A phenylalanine on a helix of the target, a UBC core domain-containing protein, sits among side chains from all three helices of a 73-residue minibinder. Nearby on the target lie two leucines, several glutamates and a loop of mixed acidic and hydrophobic residues.

Target sequence: MAIGAGGSGVVVPRNFRLLEELERGEKGIGDGTVSYGMDDGDDIYMRSWTGTIIGPRHSVHEGRIYQLKLFCDKDYPEKPPSVRFHSRVNMTCVNHETGVVEPKKFGMLANWQHEYTMEDILTHLKLEMAAPYNKKLVQPLESTFF

Starting binder: SRRYYRRKFRHQYRRKLRLQRIVDNEDKSDDELEEIEEAMMKRVAGASASVLKFGVRVYEHEIEILERRLRAQ

In silico complex, binder last:
Amino acid sequence: MAIGAGGSGVVVPRNFRLLEELERGEKGIGDGTVSYGMDDGDDIYMRSWTGTIIGPRHSVHEGRIYQLKLFCDKDYPEKPPSVRFHSRVNMTCVNHETGVVEPKKFGMLANWQHEYTMEDILTHLKLEMAAPYNKKLVQPLESTFF
Amino acid sequence: SRRYYRRKFRHQYRRKLRLQRIVDNEDKSDDELEEIEEAMMKRVAGASASVLKFGVRVYEHEIEILERRLRAQ
């Protein structure tokens, strides 16, 4: 439906979108190398989420388990979630001091579209790990955190 | 059960839509609200009982907020 002035443009309501994402995350995604879930099962605002990426083969990230935080504020999905790595990682799009995925350096967040999902973010970050400019970067010690 | 929570979720969403129309003075017919409800229920057609049960809580809270806004008007 479109909702605008008198008949505004409508996207799927935030709550439906997040309930769909909750179901998707609980069901399991593909081969399991990316996953996510809601941090608090009683959070009716569905804001705080944790994602996991298993580092791709043929990269220095191979076999490492990365935990990320995603925060879907009230204007999600019109605006992207805030995304930060909890597990230390060296990637061009990740701030070395904070673990924040910097929107200016990650195309999906820089050019956000309302139909993009948390699954899409995690999948594309995994792809970024295998990119030529990332796949051989010296990495921090495994199991260290920001 | 999933069937029970799907019915309960649909009922709460239907209530929310009608209350929202009142609070925001929306120019939508009952038929339009039924179309919206039907379209949205398709998106959760495969949702588990646990997700639907949680969704009931989400929309019960939305209704509480809308009721407070209506009383404040």

All structures here are computed, so every effect on binding is a prediction rather than a measurement. Each variant mutates the binder and is compared with its parent, the best design so far.

## Variant 1: position 9

Phe9, in the binder's first helix, rests against target Phe16 and Leu19. Is phenylalanine 9 to methionine bad news for binding?

Prediction: No, good news: modelled binding rises, and the mutation is kept. Met9 touches only Phe16, while binder Met41 now also reaches Phe16 and binder Ala47 meets target Glu23. A flexible side chain may let the helices settle more closely.

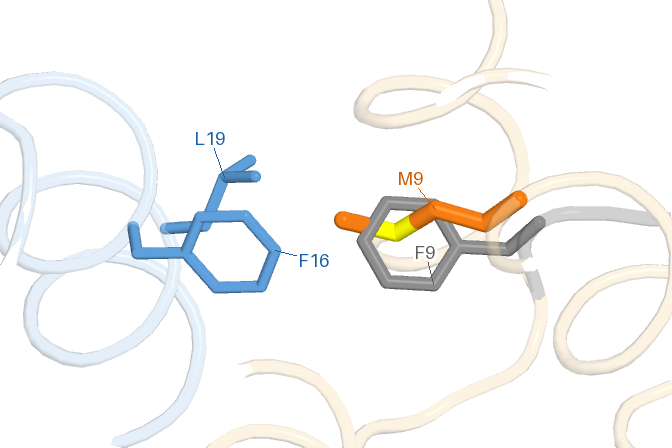
Phenylalanine 9 (gray) to methionine (orange), with target Phe16 and Leu19 in blue. Dashes in these pictures mark polar contacts in a single prediction; the text follows the consensus of the predictions, so the two can differ.

## Variant 2: positions 9 and 54

Met9 touches target Phe16, and Phe54, in the third helix, contacts target Leu19, Leu22, Met38, Asp42, Asp43, Ile44 and Met46. Do methionine 9 to glutamine and phenylalanine 54 to leucine together strengthen, weaken or preserve binding?

Prediction: They weaken it greatly, by this estimate. Gln9 leaves Phe16 and only grazes Leu19, while Leu54 lacks the Leu22 and Asp43 contacts. Lost hydrophobic packing is a plausible cause, but this pair cannot separate the two effects.

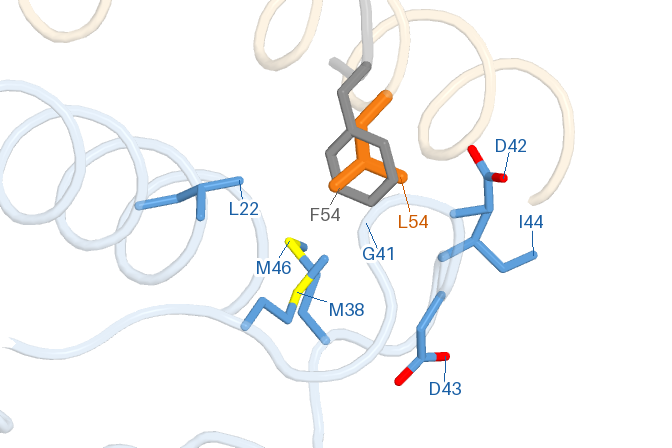
Phenylalanine 54 to leucine, near target Leu22, Met38, Asp42, Ile44 and Met46.

## Variant 3: position 41

Met41, in the second helix, leans on target Phe16. Does methionine 41 to valine raise, lower or preserve binding?

Prediction: It lowers computed binding sharply. Val41 makes no lasting contact with the target, probably because it is too short to reach the ring. Its branching also suits a helix less well.

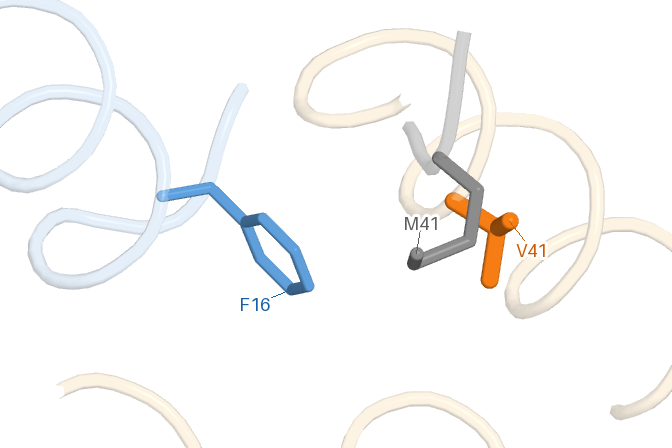
Methionine 41 to valine, with target Phe16.

## Variant 4: positions 55 and 59

In the third helix, Gly55 grazes target Leu19, and Tyr59 lies against target Asn15 and Phe16. Are glycine 55 to methionine and tyrosine 59 to aspartate tolerated without loss of affinity?

Prediction: No, much of the predicted affinity is lost. The binder cannot be placed reliably, so its new contacts are unknown. Methionine may crowd Leu19, aspartate may bury a charge beside Phe16, or both.

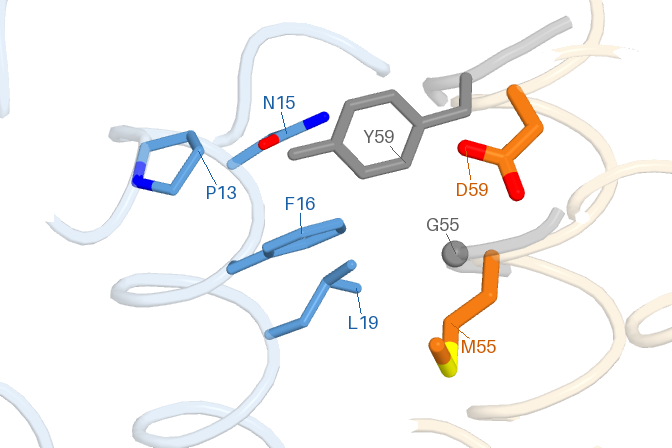
Glycine 55 to methionine and tyrosine 59 to aspartate, with target Pro13, Asn15, Phe16 and Leu19.

## Variant 5: position 54

Phe54 sits between target Leu19 and Leu22 and the loop bearing Asp42, Asp43, Ile44 and Met46. Does phenylalanine 54 to glutamate make the association less stable?

Prediction: Yes, the modelled association becomes far less stable, and no dependable arrangement emerges. A carboxylate is probably unwelcome among hydrophobic side chains and so close to two aspartates.

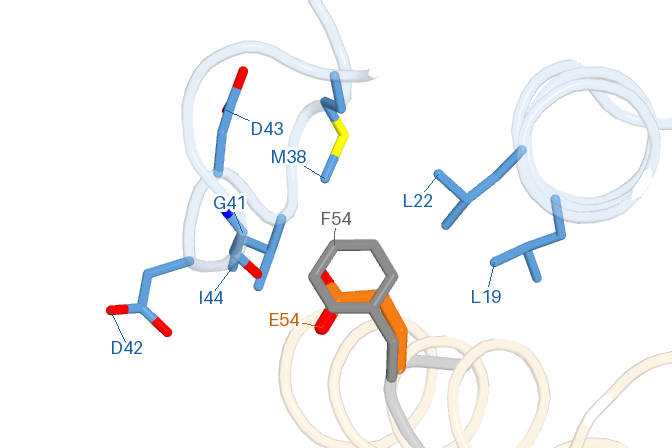
Phenylalanine 54 to glutamate, overlaid on the parent's pose near target Leu19, Leu22, Asp42, Asp43 and Ile44.

## Variant 6: position 51

Val51, early in the third helix, nestles against target Leu19, Leu22 and Glu23. Is valine 51 to asparagine bad news for binding?

Prediction: Yes, computed binding suffers badly. Asn51 keeps Leu22 and hydrogen-bonds to target Glu23 and Glu26, but gives up Leu19. Binder Ala47 and Ser48 also lose interactions with Glu23. The new polar bonds apparently cannot repay these losses.

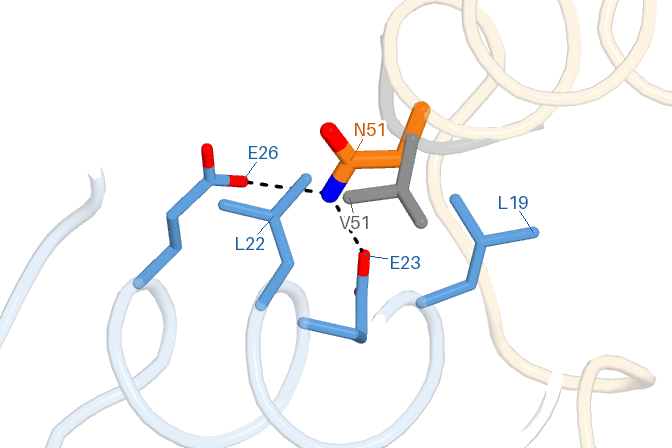
Valine 51 to asparagine, with target Leu19, Leu22, Glu23 and Glu26.

## Variant 7: position 57

Arg57, in the third helix, forms a salt bridge with target Asp42. At a best estimate, does arginine 57 to glutamate strengthen, weaken or preserve binding?

Prediction: It weakens expected binding greatly. Glu57 finds no steady partner, and its negative charge is probably repelled by the target's acidic loop.

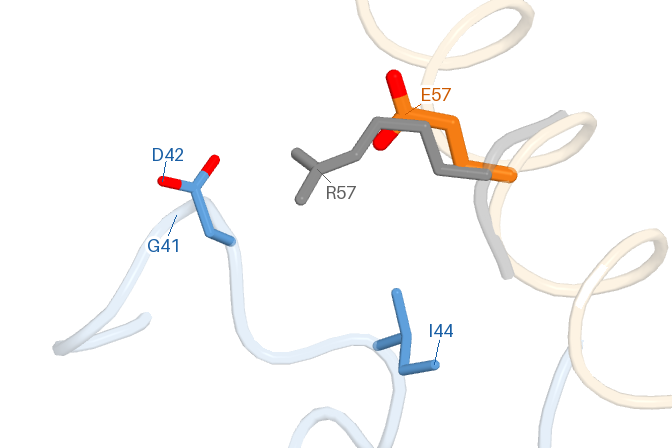
Arginine 57 to glutamate, with target Gly41, Asp42 and Ile44.

## Variant 8: positions 47 and 58

Ala47, in the loop before the third helix, touches target Glu23. Val58, within that helix, meets target Asn15, Ile44 and Met46. Do alanine 47 to phenylalanine and valine 58 to isoleucine raise, lower or preserve binding?

Prediction: They raise modelled binding, and both are carried forward. Phe47 adds target Leu19 and Glu20, and Ile58 adds Leu19, although binder Met41, Phe54 and His61 give up some packing. The larger side chains probably cover the target helix better, but this variant does not show which matters more.

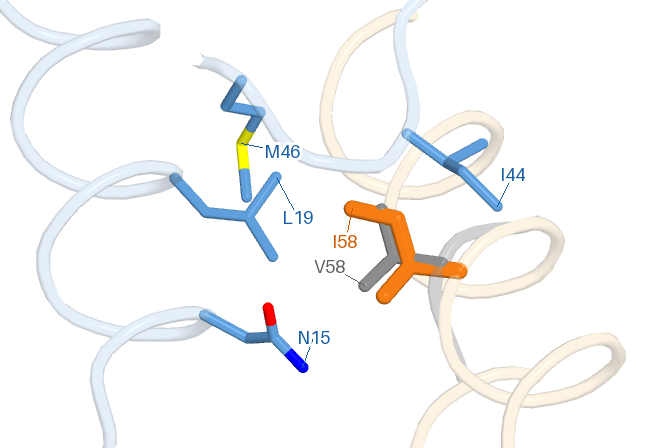
Valine 58 to isoleucine, with target Asn15, Leu19, Ile44 and Met46.

## Variant 9: position 55

Gly55 only brushes target Leu19. Is glycine 55 to proline tolerated without loss of affinity?

Prediction: No, computed affinity falls steeply, and the binder's placement becomes uncertain. Proline cannot donate a backbone hydrogen bond and probably distorts the third helix, which carries much of the interface.

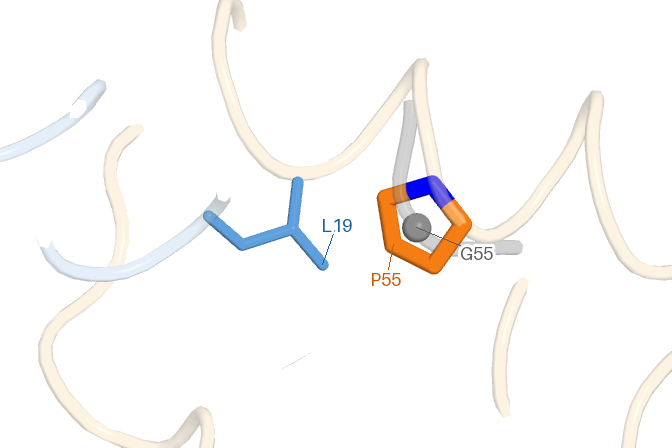
Glycine 55 to proline, with target Leu19.

## Variant 10: position 58

Ile58 fits among target Asn15, Leu19, Ile44 and Met46. Does isoleucine 58 to methionine make the association less stable?

Prediction: Yes, the modelled complex is much less stable. Met58 keeps the other contacts but loses Met46, while binder Val51 slips off Leu19 and binder Tyr59 stops packing against Asn15. This spot seems to prefer a compact, branched shape.

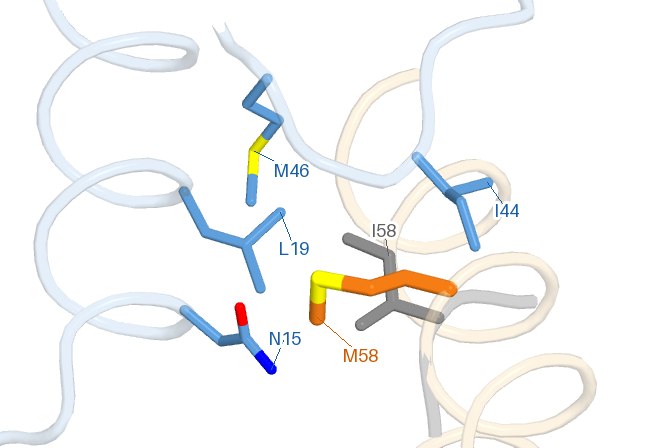
Isoleucine 58 to methionine, with target Asn15, Leu19, Ile44 and Met46.

## Variant 11: position 62

Glu62, in the third helix, hydrogen-bonds to target Asn15. Is glutamate 62 to glutamine bad news for binding?

Prediction: No, it's neutral news: predicted binding is about the same, and the parent stays. Gln62 only skims Asn15, which suggests that neither the hydrogen bond nor the negative charge is essential.

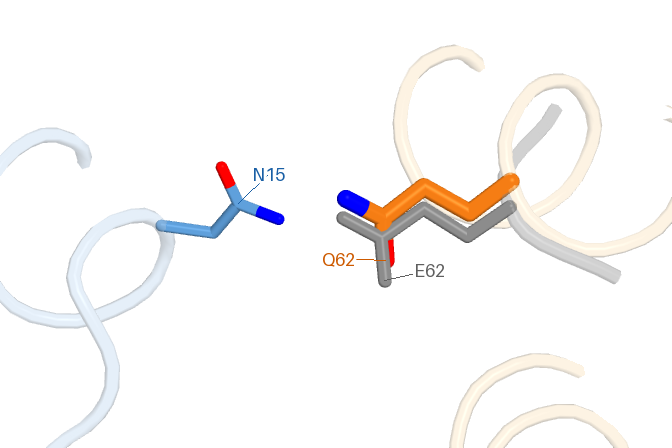
Glutamate 62 to glutamine, with target Asn15.

## Variant 12: position 54

In this parent, Phe54 contacts target Leu22, Met38, Asp43, Ile44 and Met46. Does phenylalanine 54 to leucine, on its own, strengthen, weaken or preserve binding?

Prediction: It strengthens it, by this estimate, and the variant becomes the parent. Leu54 touches target Leu19, Asp42, Ile44 and Met46, and binder Met41 regains target Phe16. The smaller side chain may seat the binder better. This points toward Gln9 as the trouble in variant 2, though the parents differ.

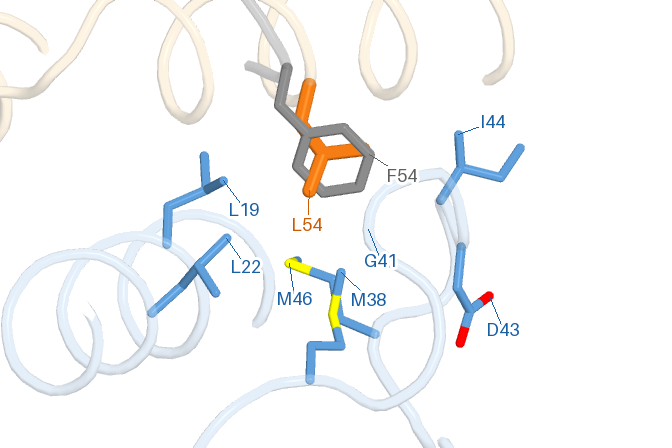
Phenylalanine 54 to leucine, near target Leu19, Leu22, Met38, Ile44 and Met46.

## Variant 13: position 47

Phe47 now lies across target Glu20 and Glu23. Does phenylalanine 47 to asparagine raise, lower or preserve binding?

Prediction: It lowers computed binding. Asn47 still touches Glu23 and hydrogen-bonds to the backbone of target Leu19, but loses Glu20. A broad ring over the glutamates' carbon stems appears more useful than that bond.

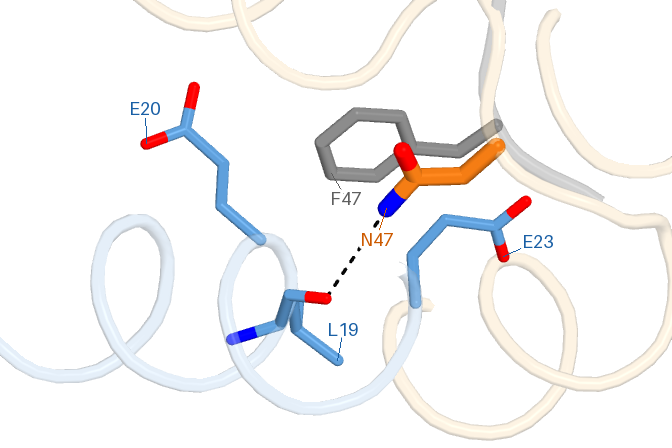
Phenylalanine 47 to asparagine, with target Leu19, Glu20 and Glu23.

## Variant 14: position 9

Met9 rests on target Phe16. Is methionine 9 to glutamate tolerated without loss of affinity?

Prediction: No, the expected loss of affinity is large. Glu9 has no stable contact, binder Met41 leaves Phe16, and binder Met40 leaves target Val12 and Pro13. The charge seems to loosen this hydrophobic cluster, outweighing new hydrogen bonds from binder Ser48 and Ser50 to target Glu26.

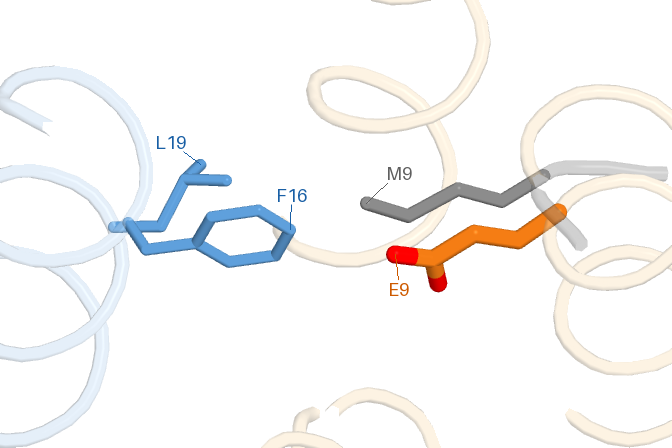
Methionine 9 to glutamate, with target Phe16 and Leu19.

## Variant 15: positions 51 and 62

Val51 contacts target Leu19 and Leu22, and Glu62 bonds to target Asn15. Do valine 51 to serine and glutamate 62 to lysine make the association less stable?

Prediction: Yes, the computed association is far less stable, with no trustworthy bound structure. Losing valine's hydrophobic packing would agree with variant 6, but the lysine may contribute too.

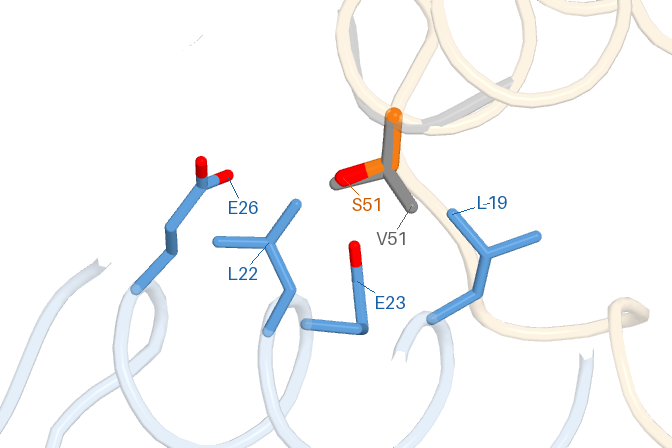
Valine 51 to serine, overlaid on the parent's pose with target Leu19, Leu22, Glu23 and Glu26.

## Variant 16: position 50

Ser50, near the start of the third helix, lightly touches target Glu26. Does serine 50 to valine strengthen, weaken or preserve binding?

Prediction: It weakens it, by this estimate. Val50 has no persistent target contact, so the contacts explain little. A hydroxyl may simply suit this polar edge better.

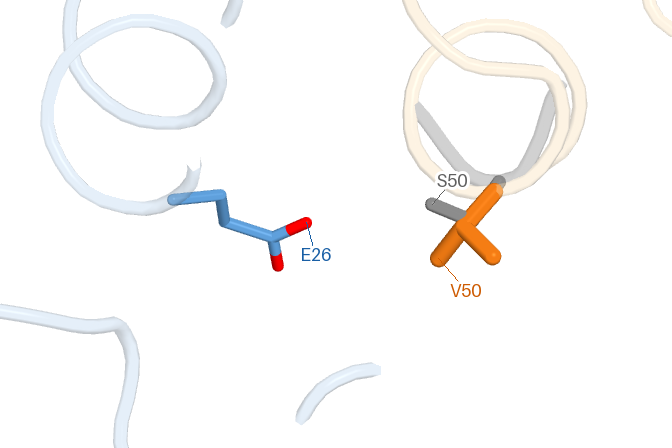
Serine 50 to valine, with target Glu26.

## Variant 17: position 57

Arg57 lies along target Asp42 and Ile44, forming a salt bridge with Asp42 and a hydrogen bond to its backbone. Does arginine 57 to methionine raise, lower or preserve binding?

Prediction: It roughly preserves modelled binding, and the parent is retained. Met57 keeps only the Ile44 contact. The salt bridge thus looks dispensable, and glutamate's penalty in variant 7 more likely reflects its negative charge.

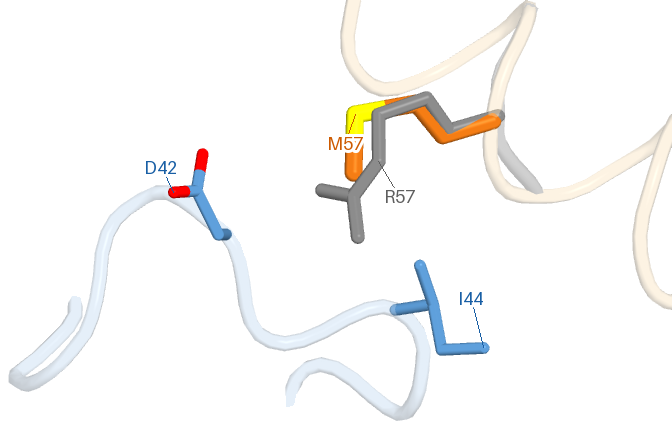
Arginine 57 to methionine, with target Asp42 and Ile44.

## Variant 18: position 58

Ile58 still touches target Asn15, Leu19, Ile44 and Met46. Is isoleucine 58 to valine tolerated without loss of affinity?

Prediction: No, predicted affinity drops. Val58 no longer reaches Leu19, and binder Met40, Met41 and Leu54 also lose some packing. Isoleucine's extra carbon probably helps span the gap between the target's helix and loop.

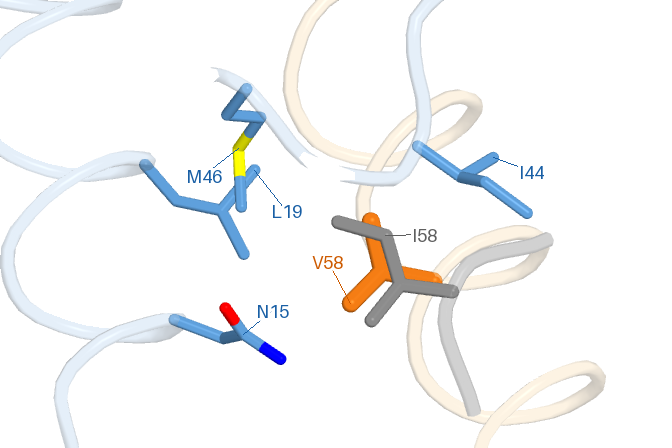
Isoleucine 58 to valine, with target Asn15, Leu19, Ile44 and Met46.

## Variant 19: position 50

Ser50 makes only glancing contact with target Glu26. Does serine 50 to threonine make the association less stable?

Prediction: No, computed stability is about the same, and the parent stays. Thr50 has no steady contact with the target. Since threonine resembles valine in shape but keeps a hydroxyl, polarity may be what matters here.

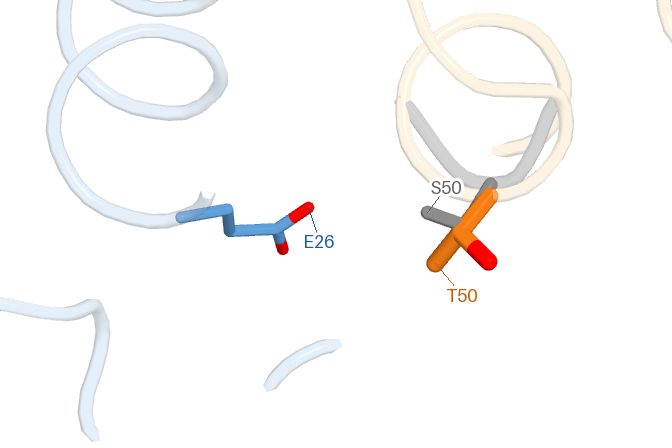
Serine 50 to threonine, with target Glu26.

## Which design ranks highest?

Variant 12 does, with predicted binding far better than the starting design's. It carries phenylalanine 9 to methionine, alanine 47 to phenylalanine, phenylalanine 54 to leucine and valine 58 to isoleucine, and its interface is modelled with confidence.

Final binder: SRRYYRRKMRHQYRRKLRLQRIVDNEDKSDDELEEIEEAMMKRVAGFSASVLKLGVRIYEHEIEILERRLRAQ

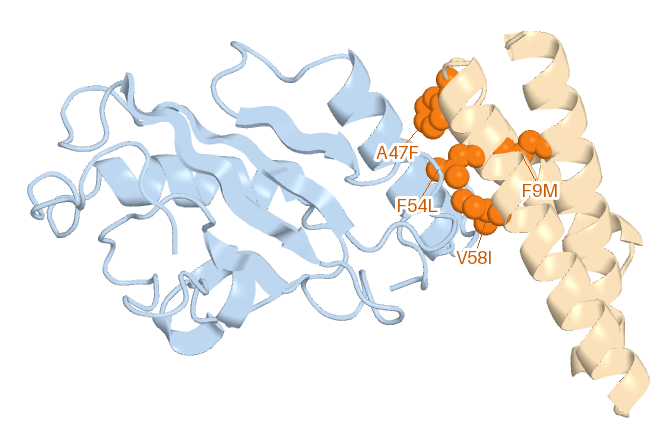
The final complex, with the target pale blue, the binder pale orange and the side chains that differ from the start as orange spheres.

## What does this target want from a binder?

The predictions favor hydrophobic cover for target Phe16, supplied by binder Met9 and Met41 alongside Tyr13, Met40, Val44 and Tyr59. They also favor branched aliphatic side chains, Val51, Leu54 and Ile58, across the surface formed by target Leu19, Leu22, Ile44 and Met46. Shape matters there: leucine outranks phenylalanine at 54, and isoleucine outranks both valine and methionine at 58.

At the edges, they favor phenylalanine at binder position 47, serine or threonine at 50, arginine or methionine at 57, and glutamate or glutamine at 62. Binder Arg43, Ser48 and His61 make polar links to target Glu20, Glu23 and Tyr45 respectively, though their worth is untested.

The predictions argue against negative charge at binder positions 9, 54 and 57, shortening Met41 to valine, proline within the third helix, and trading hydrophobic packing for hydrogen bonds at 47 or 51.